# Designing a minibinder against an HTH luxR-type domain-containing protein

The target is an HTH luxR-type domain-containing protein from Enterobacteriaceae.

Target sequence: MRHRIFTKNNYIKIAFIHLLREIIPKTHACIVDIDSYTSLSEILDEIDGIELKANQYIYILKGINVHSKVLGPLATFGRDDNLIDIIHLLKTGEPIDWSDLKQHLIMMSELSVLSRQDKEVAWSVAQHSDVSSVAKLANVNNKTIYTRIAIIARKLNLRHLNEVRTFVASEINYS

Starting binder sequence: MTAEELHEELKKARKEFEDAKDNPRLRAELKWIFSVALPGILKDYELSDELRKEAEELLEYIKSN

Structure prediction before any mutation:
């Protein structure tokens, strides 16, 4: 098969296989359905063993989960786009490179976009229920932790503490 | 996919669509997914008369609601 649909959702898999067969300007399309996976690390494991083929076009289908928000800047279309727009973007949209996707998945799942100190804050907020415990362990006040969380959230394309906590916990729990 | 597995998937699809009644964003998502996937199933799968009818009825239901 020339198309490959990376998804745990059987209906999304069938829908994209059928859609790509019916409209085909790009015979080597790959779709990555972010929300069907529990973490970026799971997506990376799914795609890591796949041999790249010449002229393979990678499209990211985002949803609403935190790891979709983290990868959102790479997304071609969303699950909530209407069908006509999805078809248009499949014909004319900008695919991403396979190696760029893998590098981005590694960077974001390992938190390499963060400083060492901010990685430690991110890991600590995922493991503790309250900011006071995180602040005590880091020997800083609560305000400092909230300031770091805001910076961390921005770098991860997330909105707030709970999204950072959810995202980081999903990567820890997968490993 | 076995006939039993497909029957259960069709039941789950109907339930998911009905459960999304008050969530317009999710309902729109499911509508396009099922409206593309069900014709794909009808075209590409070898179905008993009963399963074909079940899939066709679900497709009409999705298109009408």
């Amino acid at each position: 098969m020339r198309h490959r649909i990376f998804t745990k959702n059987n209906y999304i898999k069938i829908a994209f296989i059928h859609l790509l067969r019916e409209i085909i300007p790009k015979t080597h399309a790959c779709i990555v359905d972010i929300d069907s996976y529990t973490s970026l690390s799971e997506i990376l494991d799914e795609i890591d063993g796949i041999e790249l083929k010449a002229n393979q076009y990678i499209y990211i289908l985002k949803g609403i989960n935190v790891h979709s928000k983290v990868l959102g800047p790479l997304a071609t279309f969303g699950r909530d786009d209407n069908l006509i727009d999805i078809i248009h973007l499949l014909k004319t949209g900008e695919p991403i490179d396979w190696s760029d996707l893998k590098q981005h998945l590694i960077m974001m799942s390992e938190l390499s976009v963060l400083s060492r100190q901010d990685k430690e804050v991110a890991w600590s907020v995922a493991q503790h229920s309250d900011v006071s415990s995180v602040a005590k362990l880091a020997n800083v006040n609560n305000k400092t932790i909230y300031t770091r969380i805001a910076i961390i959230a921005r770098k991860l394309n997330l909105r707030h503490l709970n999204e950072v906590r959810t995202f980081v916990a999903s990567e820890i729990n997968y490993s | 996919m076995t006939a039993e597995e497909l029957h259960e998937e069709l039941k789950k699809a109907r339930k998911e669509f009905e459960d999304a009644k008050d969530n317009p964003r999710l309902r729109a998502e499911l509508k396009w997914i099922f409206s593309v996937a069900l014709p794909g199933i009808l075209k590409d799968y070898e179905l008993s008369d009963e399963l074909r009818k079940e899939a066709e009825e679900l497709l009409e239901y999705i298109k009408s609601n």

All structures and outcomes here are computed predictions, not measurements, and real binding may differ.

## Trial 1

Problem: In the starting binder, E29 forms a salt bridge with target R79, F34 rests against target Y11, and V36 touches target A15 and L83. What does E29Y/F34W/V36T do?

Solution: The variant ranks far lower, so the starting binder remains the working design. No reliable binding position is predicted. Losing a charge pair, enlarging a ring and putting a hydroxyl against a nonpolar patch could each contribute, but their effects cannot be separated.

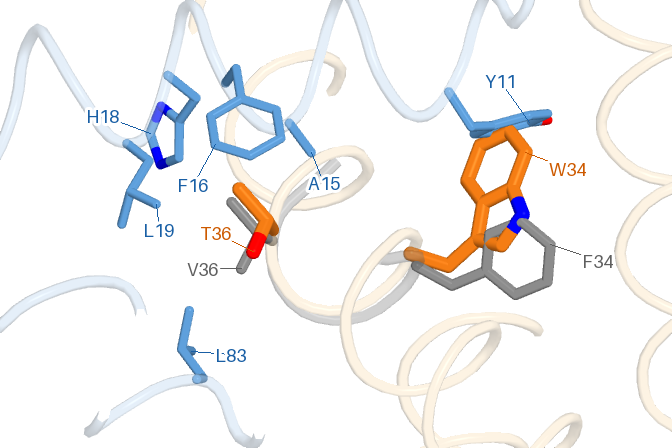
V36T/F34W, overlaid on the earlier pose, with old side chains in gray, new ones in orange, and target residues including Y11, A15 and L83 in blue. These views use one predicted model apiece and draw its polar contacts as dashes; the text follows the consensus of the predictions, so the two can differ.

## Trial 2

Problem: Binder A3 and F17, in helix 1, make no consistent target contact, while D44, in helix 2, pairs with target R21. How does A3P/F17W/D44Y compare?

Solution: Predicted affinity increases, and all three substitutions enter the working design. Y44 lies against target H18 and hydrogen bonds to both H18 and E22, while binder I41 gains contact with target Y11. P3 and W17 still have no consistent target partner, but they could act through the fold, so no single substitution earns the credit.

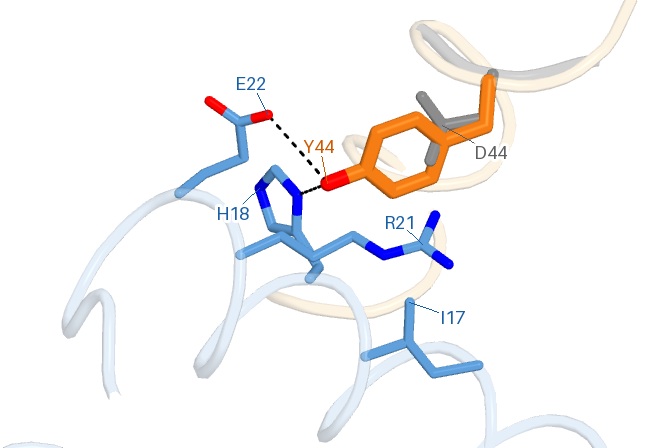
D44Y beside target I17, H18, R21 and E22.

## Trial 3

Problem: The ring of binder F34, in helix 2, sits against target Y11. What follows from F34I, which keeps the position hydrophobic?

Solution: This substitution is expected to hurt, and F34 stays. Isoleucine still reaches Y11, but binder L10 loses its backbone hydrogen bond to that residue. Binder I41 and K43 also lose contact with target Y11 and E22, respectively. A flat ring probably fits against the tyrosine better than a smaller, branched side chain.

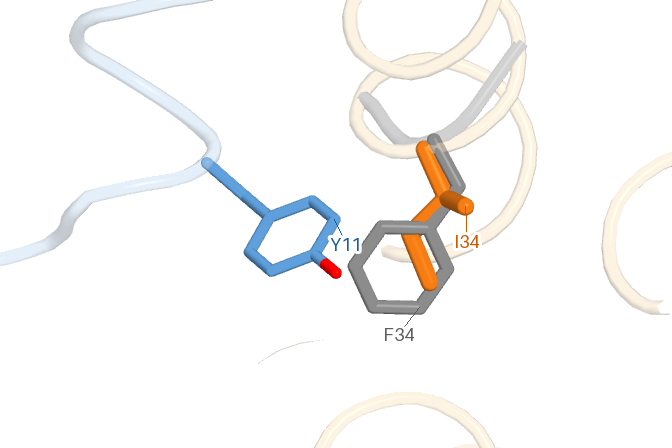
F34I next to target Y11.

## Trial 4

Problem: Binder L10 makes a backbone hydrogen bond to target Y11, I33 touches target Y11 and I12, and F34 also meets Y11. What is the effect of L10K/I33A/F34W?

Solution: The variant underperforms badly in silico and is set aside. It cannot be placed on the target with confidence. All three substitutions alter the surroundings of target Y11, so the added charge and redistributed bulk may spoil the site that receives this ring.

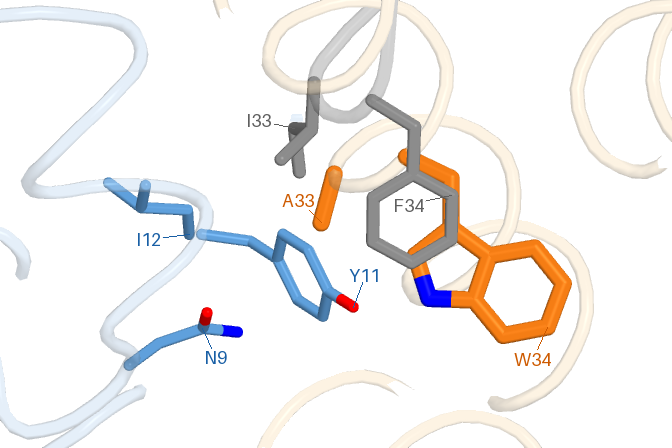
I33A/F34W with target N9, Y11 and I12.

## Trial 5

Problem: Binder E29 pairs with target R79, A37 nestles against target Y11, I14 and A15, and Y44 hydrogen bonds to target H18 and E22. Where does E29L/A37N/Y44L rank?

Solution: It ranks far lower, leaving the working design unchanged. The prediction gives no dependable arrangement of the two chains. Asparagine may be too large and polar for alanine's niche, and the leucines cannot make the polar bonds of the residues they replace. Any of these could matter.

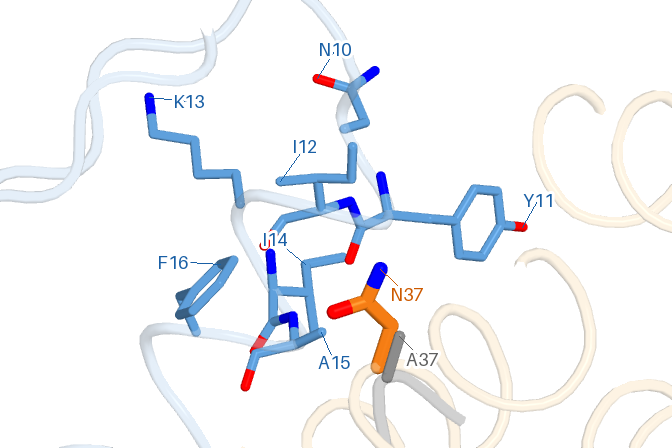
A37N, overlaid on the earlier pose, among target residues including Y11, I14 and A15.

## Trial 6

Problem: Binder P39 lies within helix 2 and only grazes target H18. What happens with P39E?

Solution: The variant outperforms the working design in silico and replaces it. E39 has equally little contact with H18. Binder I41 and K43 lose their packing against target Y11 and E22, and Y44 loses its hydrogen bond to target H18, so the contacts do not explain the gain. A plausible cause is a more regular helix, since glutamate supplies the backbone NH that proline lacks.

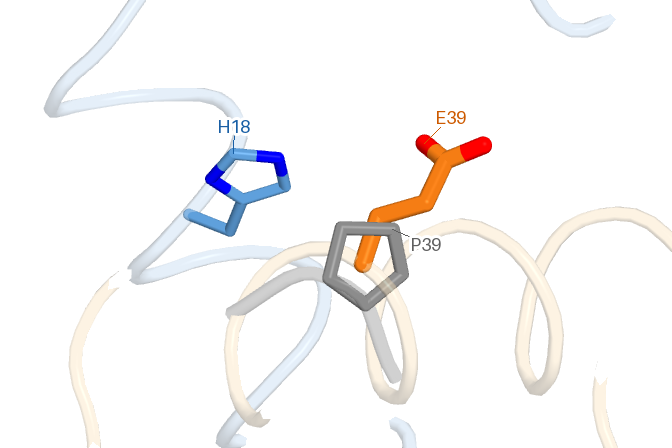
P39E near target H18.

## Trial 7

Problem: The methyl group of binder A13, in helix 1, touches target Y11. How does A13V fare?

Solution: Predicted affinity decreases, so valine is not adopted. V13 still touches Y11. Binder E9 gains a hydrogen bond to Y11 but lets go of target N10, and binder L10 loses its backbone bond to Y11. The branched side chain may crowd the tyrosine and nudge helix 1 out of place.

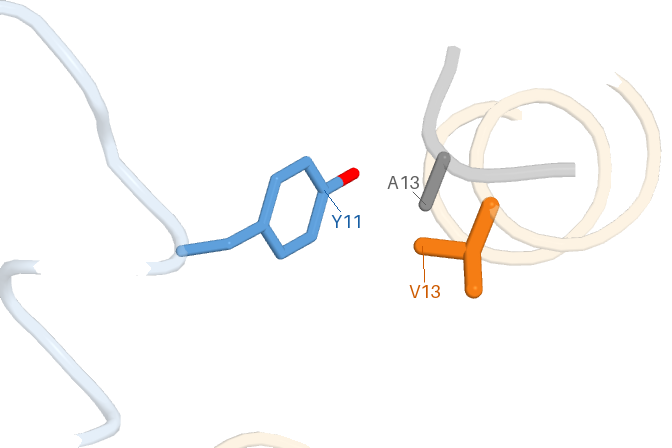
A13V beside target Y11.

## Trial 8

Problem: Binder E29 lies along R79, in a target loop, and forms a salt bridge with it. What does E29F do on its own?

Solution: It is expected to hurt considerably, and E29 is retained. F29 touches target I12, L61 and R79, and binder I33 gains contact with target A15 and F16. However, the salt bridge disappears, binder W32 loses its hydrogen bond to the R79 backbone, and V36 loses contact with target H18 and L19. The extra hydrophobic contact apparently cannot make up for these losses.

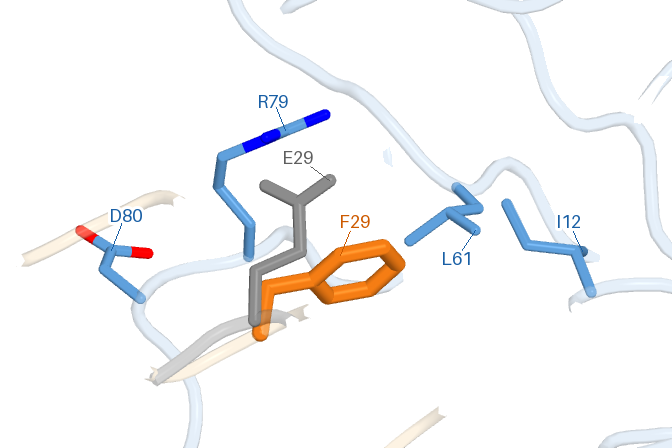
E29F with target I12, L61, R79 and D80.

## Trial 9

Problem: Binder Y44 now leans on target R21 and hydrogen bonds to target E22. What comes of Y44D, which restores the starting residue?

Solution: The ranking is essentially unchanged, and the working design keeps Y44. Aspartate forms a salt bridge with R21, which seems a fair exchange for the tyrosine's contacts. This cautions against crediting the gain in trial 2 to D44Y alone.

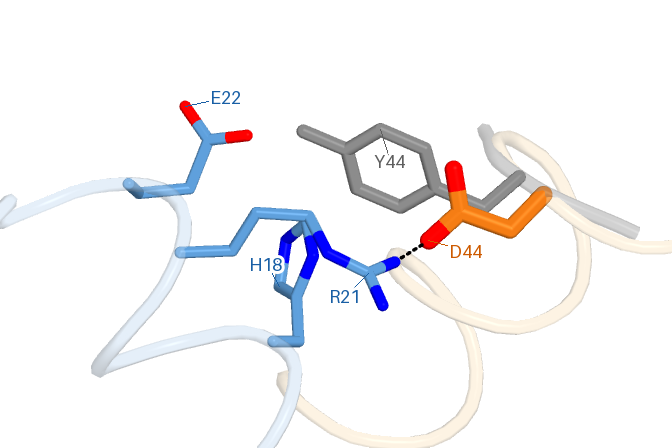
Y44D beside target H18, R21 and E22.

## Trial 10

Problem: Y44F keeps the ring of binder Y44 and removes its hydroxyl. Given the tyrosine's contacts with target R21 and E22, what is the result?

Solution: Predicted affinity decreases sharply, so Y44 stays. The binder shifts, with F44 settling against target L19 and E22. Binder E9 loses contacts with target N10 and Y11, while binder E16 engages Y11 and W32 reaches target I12. Since tyrosine and aspartate perform alike, a polar group at position 44 may help hold the binder in register.

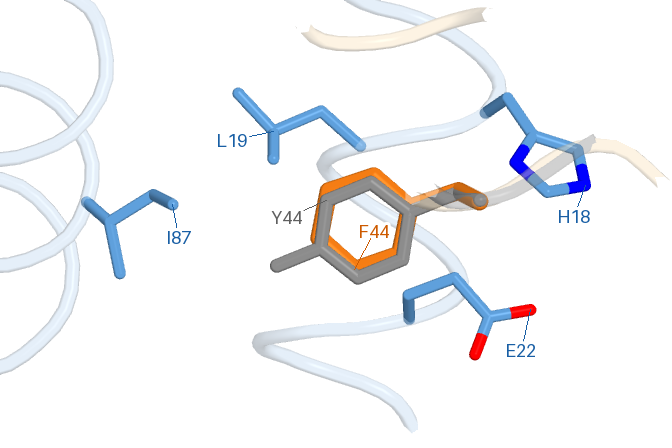
Y44F, with the old binder overlaid on the new pose, near target H18, L19, E22 and I87.

## Trial 11

Problem: Binder R25 and E29 form salt bridges with target D80 and R79, respectively, and V36 touches target A15, H18, L19 and L83. How does R25K/E29R/V36A compare?

Solution: It ranks far below the working design and is dropped. K25 finds no lasting partner, R29 touches target R79 and D80 without a salt bridge, and A36 reaches only target A15 and L19. Binder E39 makes closer contact with target H18. Lost charge pairs and a less well filled hydrophobic patch are both plausible causes.

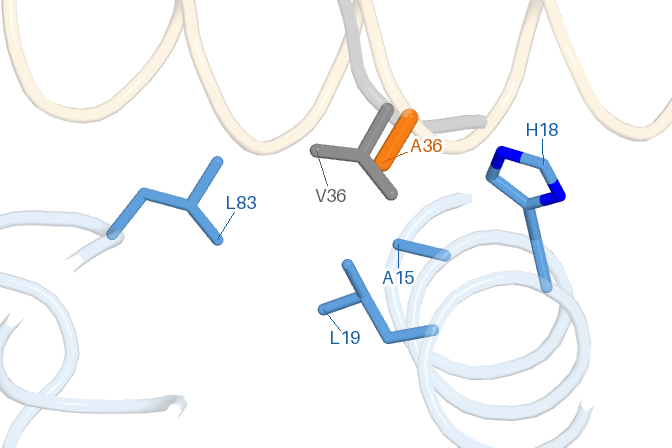
V36A facing target A15, H18, L19 and L83.

## Trial 12

Problem: Binder A13 contacts target Y11. What happens when A13G removes its side chain?

Solution: The substitution is expected to help, and G13 joins the working design. Glycine hardly meets Y11, and binder E9 loses its packing and L10 its backbone bond there. Farther along, binder V36 and G40 gain backbone hydrogen bonds to target H18, which Y44 now touches too. With glycine ahead of alanine and valine behind, extra room near Y11 may let helix 2 seat better.

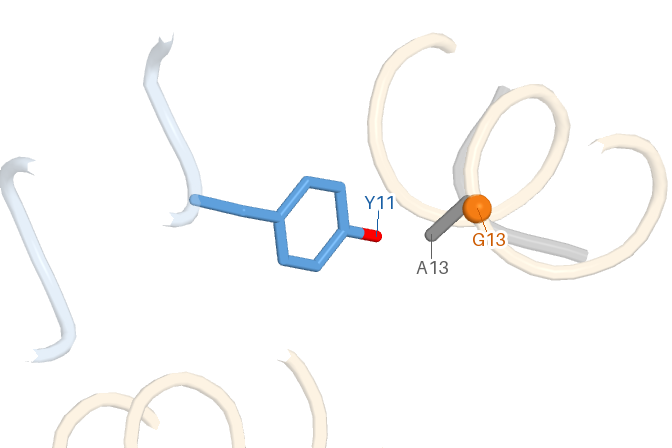
A13G next to target Y11.

## Trial 13

Problem: Binder E29 now touches target R79 without a salt bridge, F34 meets target Y11, and Y44 contacts target H18 and R21 while hydrogen bonding to E22. What does E29Q/F34R/Y44L do?

Solution: The variant underperforms by a wide margin in silico and is not kept. Q29 touches target R79 and D80, R34 still meets Y11, and L44 still reaches H18 and R21. The bond to E22 is gone, as are the backbone bonds from binder V36 and G40 to H18. A charge beside Y11 or a nonpolar residue 44 could be responsible, though Q29 cannot be excluded.

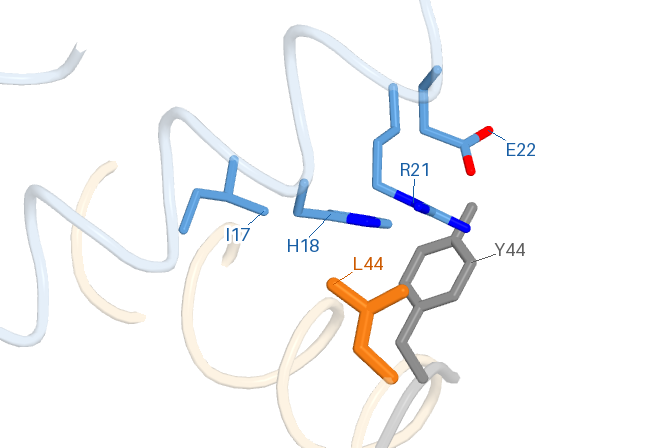
Y44L with target I17, H18, R21 and E22.

## Trial 14

Problem: Binder A37 sits against target Y11, I14 and A15, whereas R25 and E39 only brush target D80 and H18, respectively. Where does R25K/A37D/E39I rank?

Solution: It ranks much lower, and the working design stands. No trustworthy binding mode emerges. Burying aspartate's charge in a tight, largely nonpolar site is the likeliest cause, although the other two substitutions may contribute.

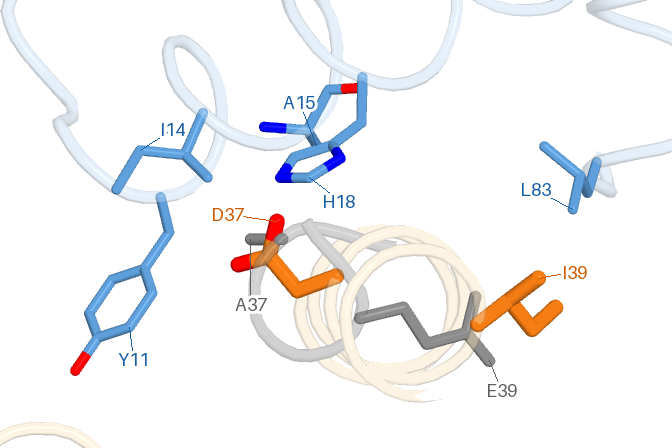
A37D/E39I near target Y11, I14, A15, H18 and L83.

## Trial 15

Problem: With G13 in place, binder Y44 touches target H18 as well as R21, and hydrogen bonds to E22. How does Y44D fare in this setting?

Solution: Predicted affinity stays about level, and Y44 is kept. D44 again forms a salt bridge with target R21, while binder V36 and G40 lose their backbone bonds to target H18. Either the charge pair compensates, or those bonds contribute little.

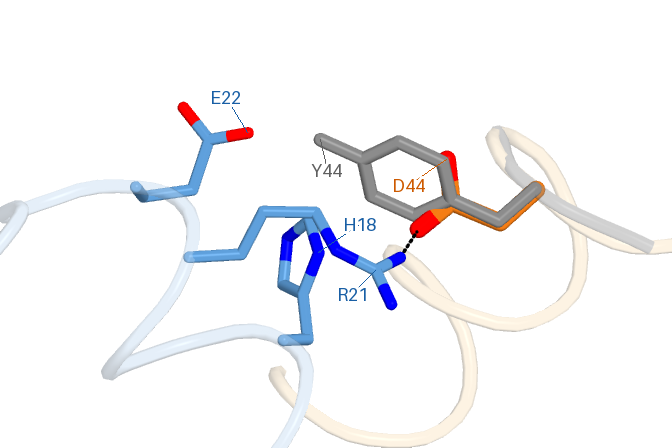
Y44D alongside target H18, R21 and E22.

## Trial 16

Problem: Binder L58, in helix 3, has only marginal contact with target Y11. What is the effect of L58T?

Solution: The variant ranks lower, so L58 remains. T58 has no consistent target contact, and the backbone bonds from binder V36 and G40 to target H18 disappear. Trial 15 loses those bonds without penalty, so they are an incomplete explanation. Threonine, smaller and less suited to helices, may weaken the fold behind the interface.

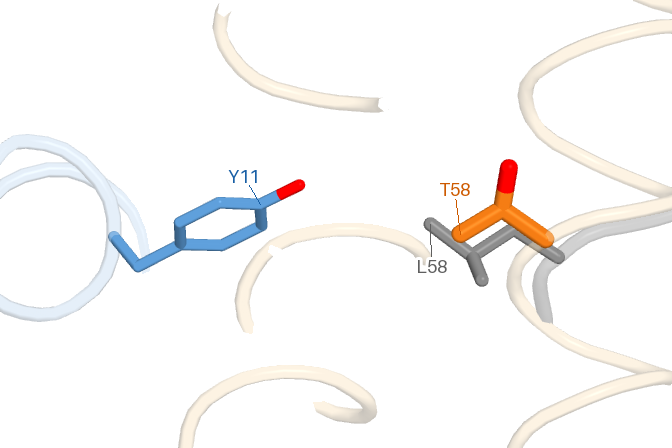
L58T and target Y11.

## What the target wants from a binder

The best design overall carries A3P/A13G/F17W/P39E/D44Y. It ranks far higher than the starting binder, and its interface is predicted with confidence.

Final sequence: MTPEELHEELKKGRKEWEDAKDNPRLRAELKWIFSVALEGILKYYELSDELRKEAEELLEYIKSN

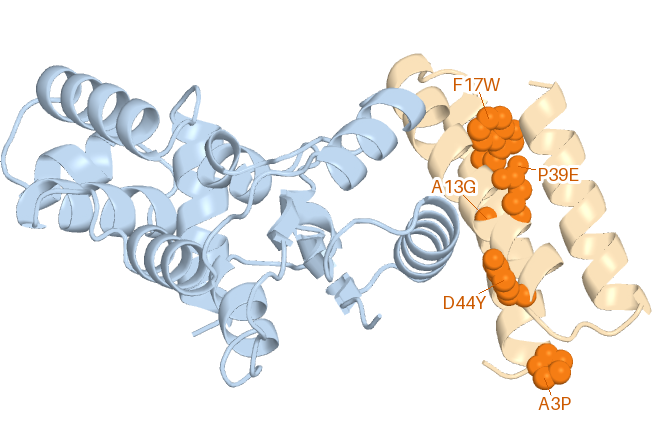
The final complex, with the target in pale blue, the binder in pale orange and side chains that differ from the start as orange spheres.

The predictions favor a hydrophobic face on binder helix 2. I33, F34 and A37 gather around target Y11, V36 covers target A15, H18, L19 and L83, and I41 meets target I14. W32 lies against target F16, L83 and I86 and hydrogen bonds to the R79 backbone. Phenylalanine is preferred to isoleucine at 34. The case for keeping I33, V36 and a small A37 rests on contacts and combined substitutions, while W32 and I41 are never varied.

Around that face, the predictions favor polar residues: glutamate at 29 beside target R79, and at 44 either tyrosine bonding to target E22 or aspartate pairing with target R21. Binder E9 and K43, also unvaried, bond to target N10 and E22, respectively. Positions with little direct contact count too, with glycine favored at 13, glutamate over proline at 39, and leucine over threonine at 58.

The predictions argue against bulk at 13 and phenylalanine at 29 or 44, and, less certainly, against larger polar residues at 37.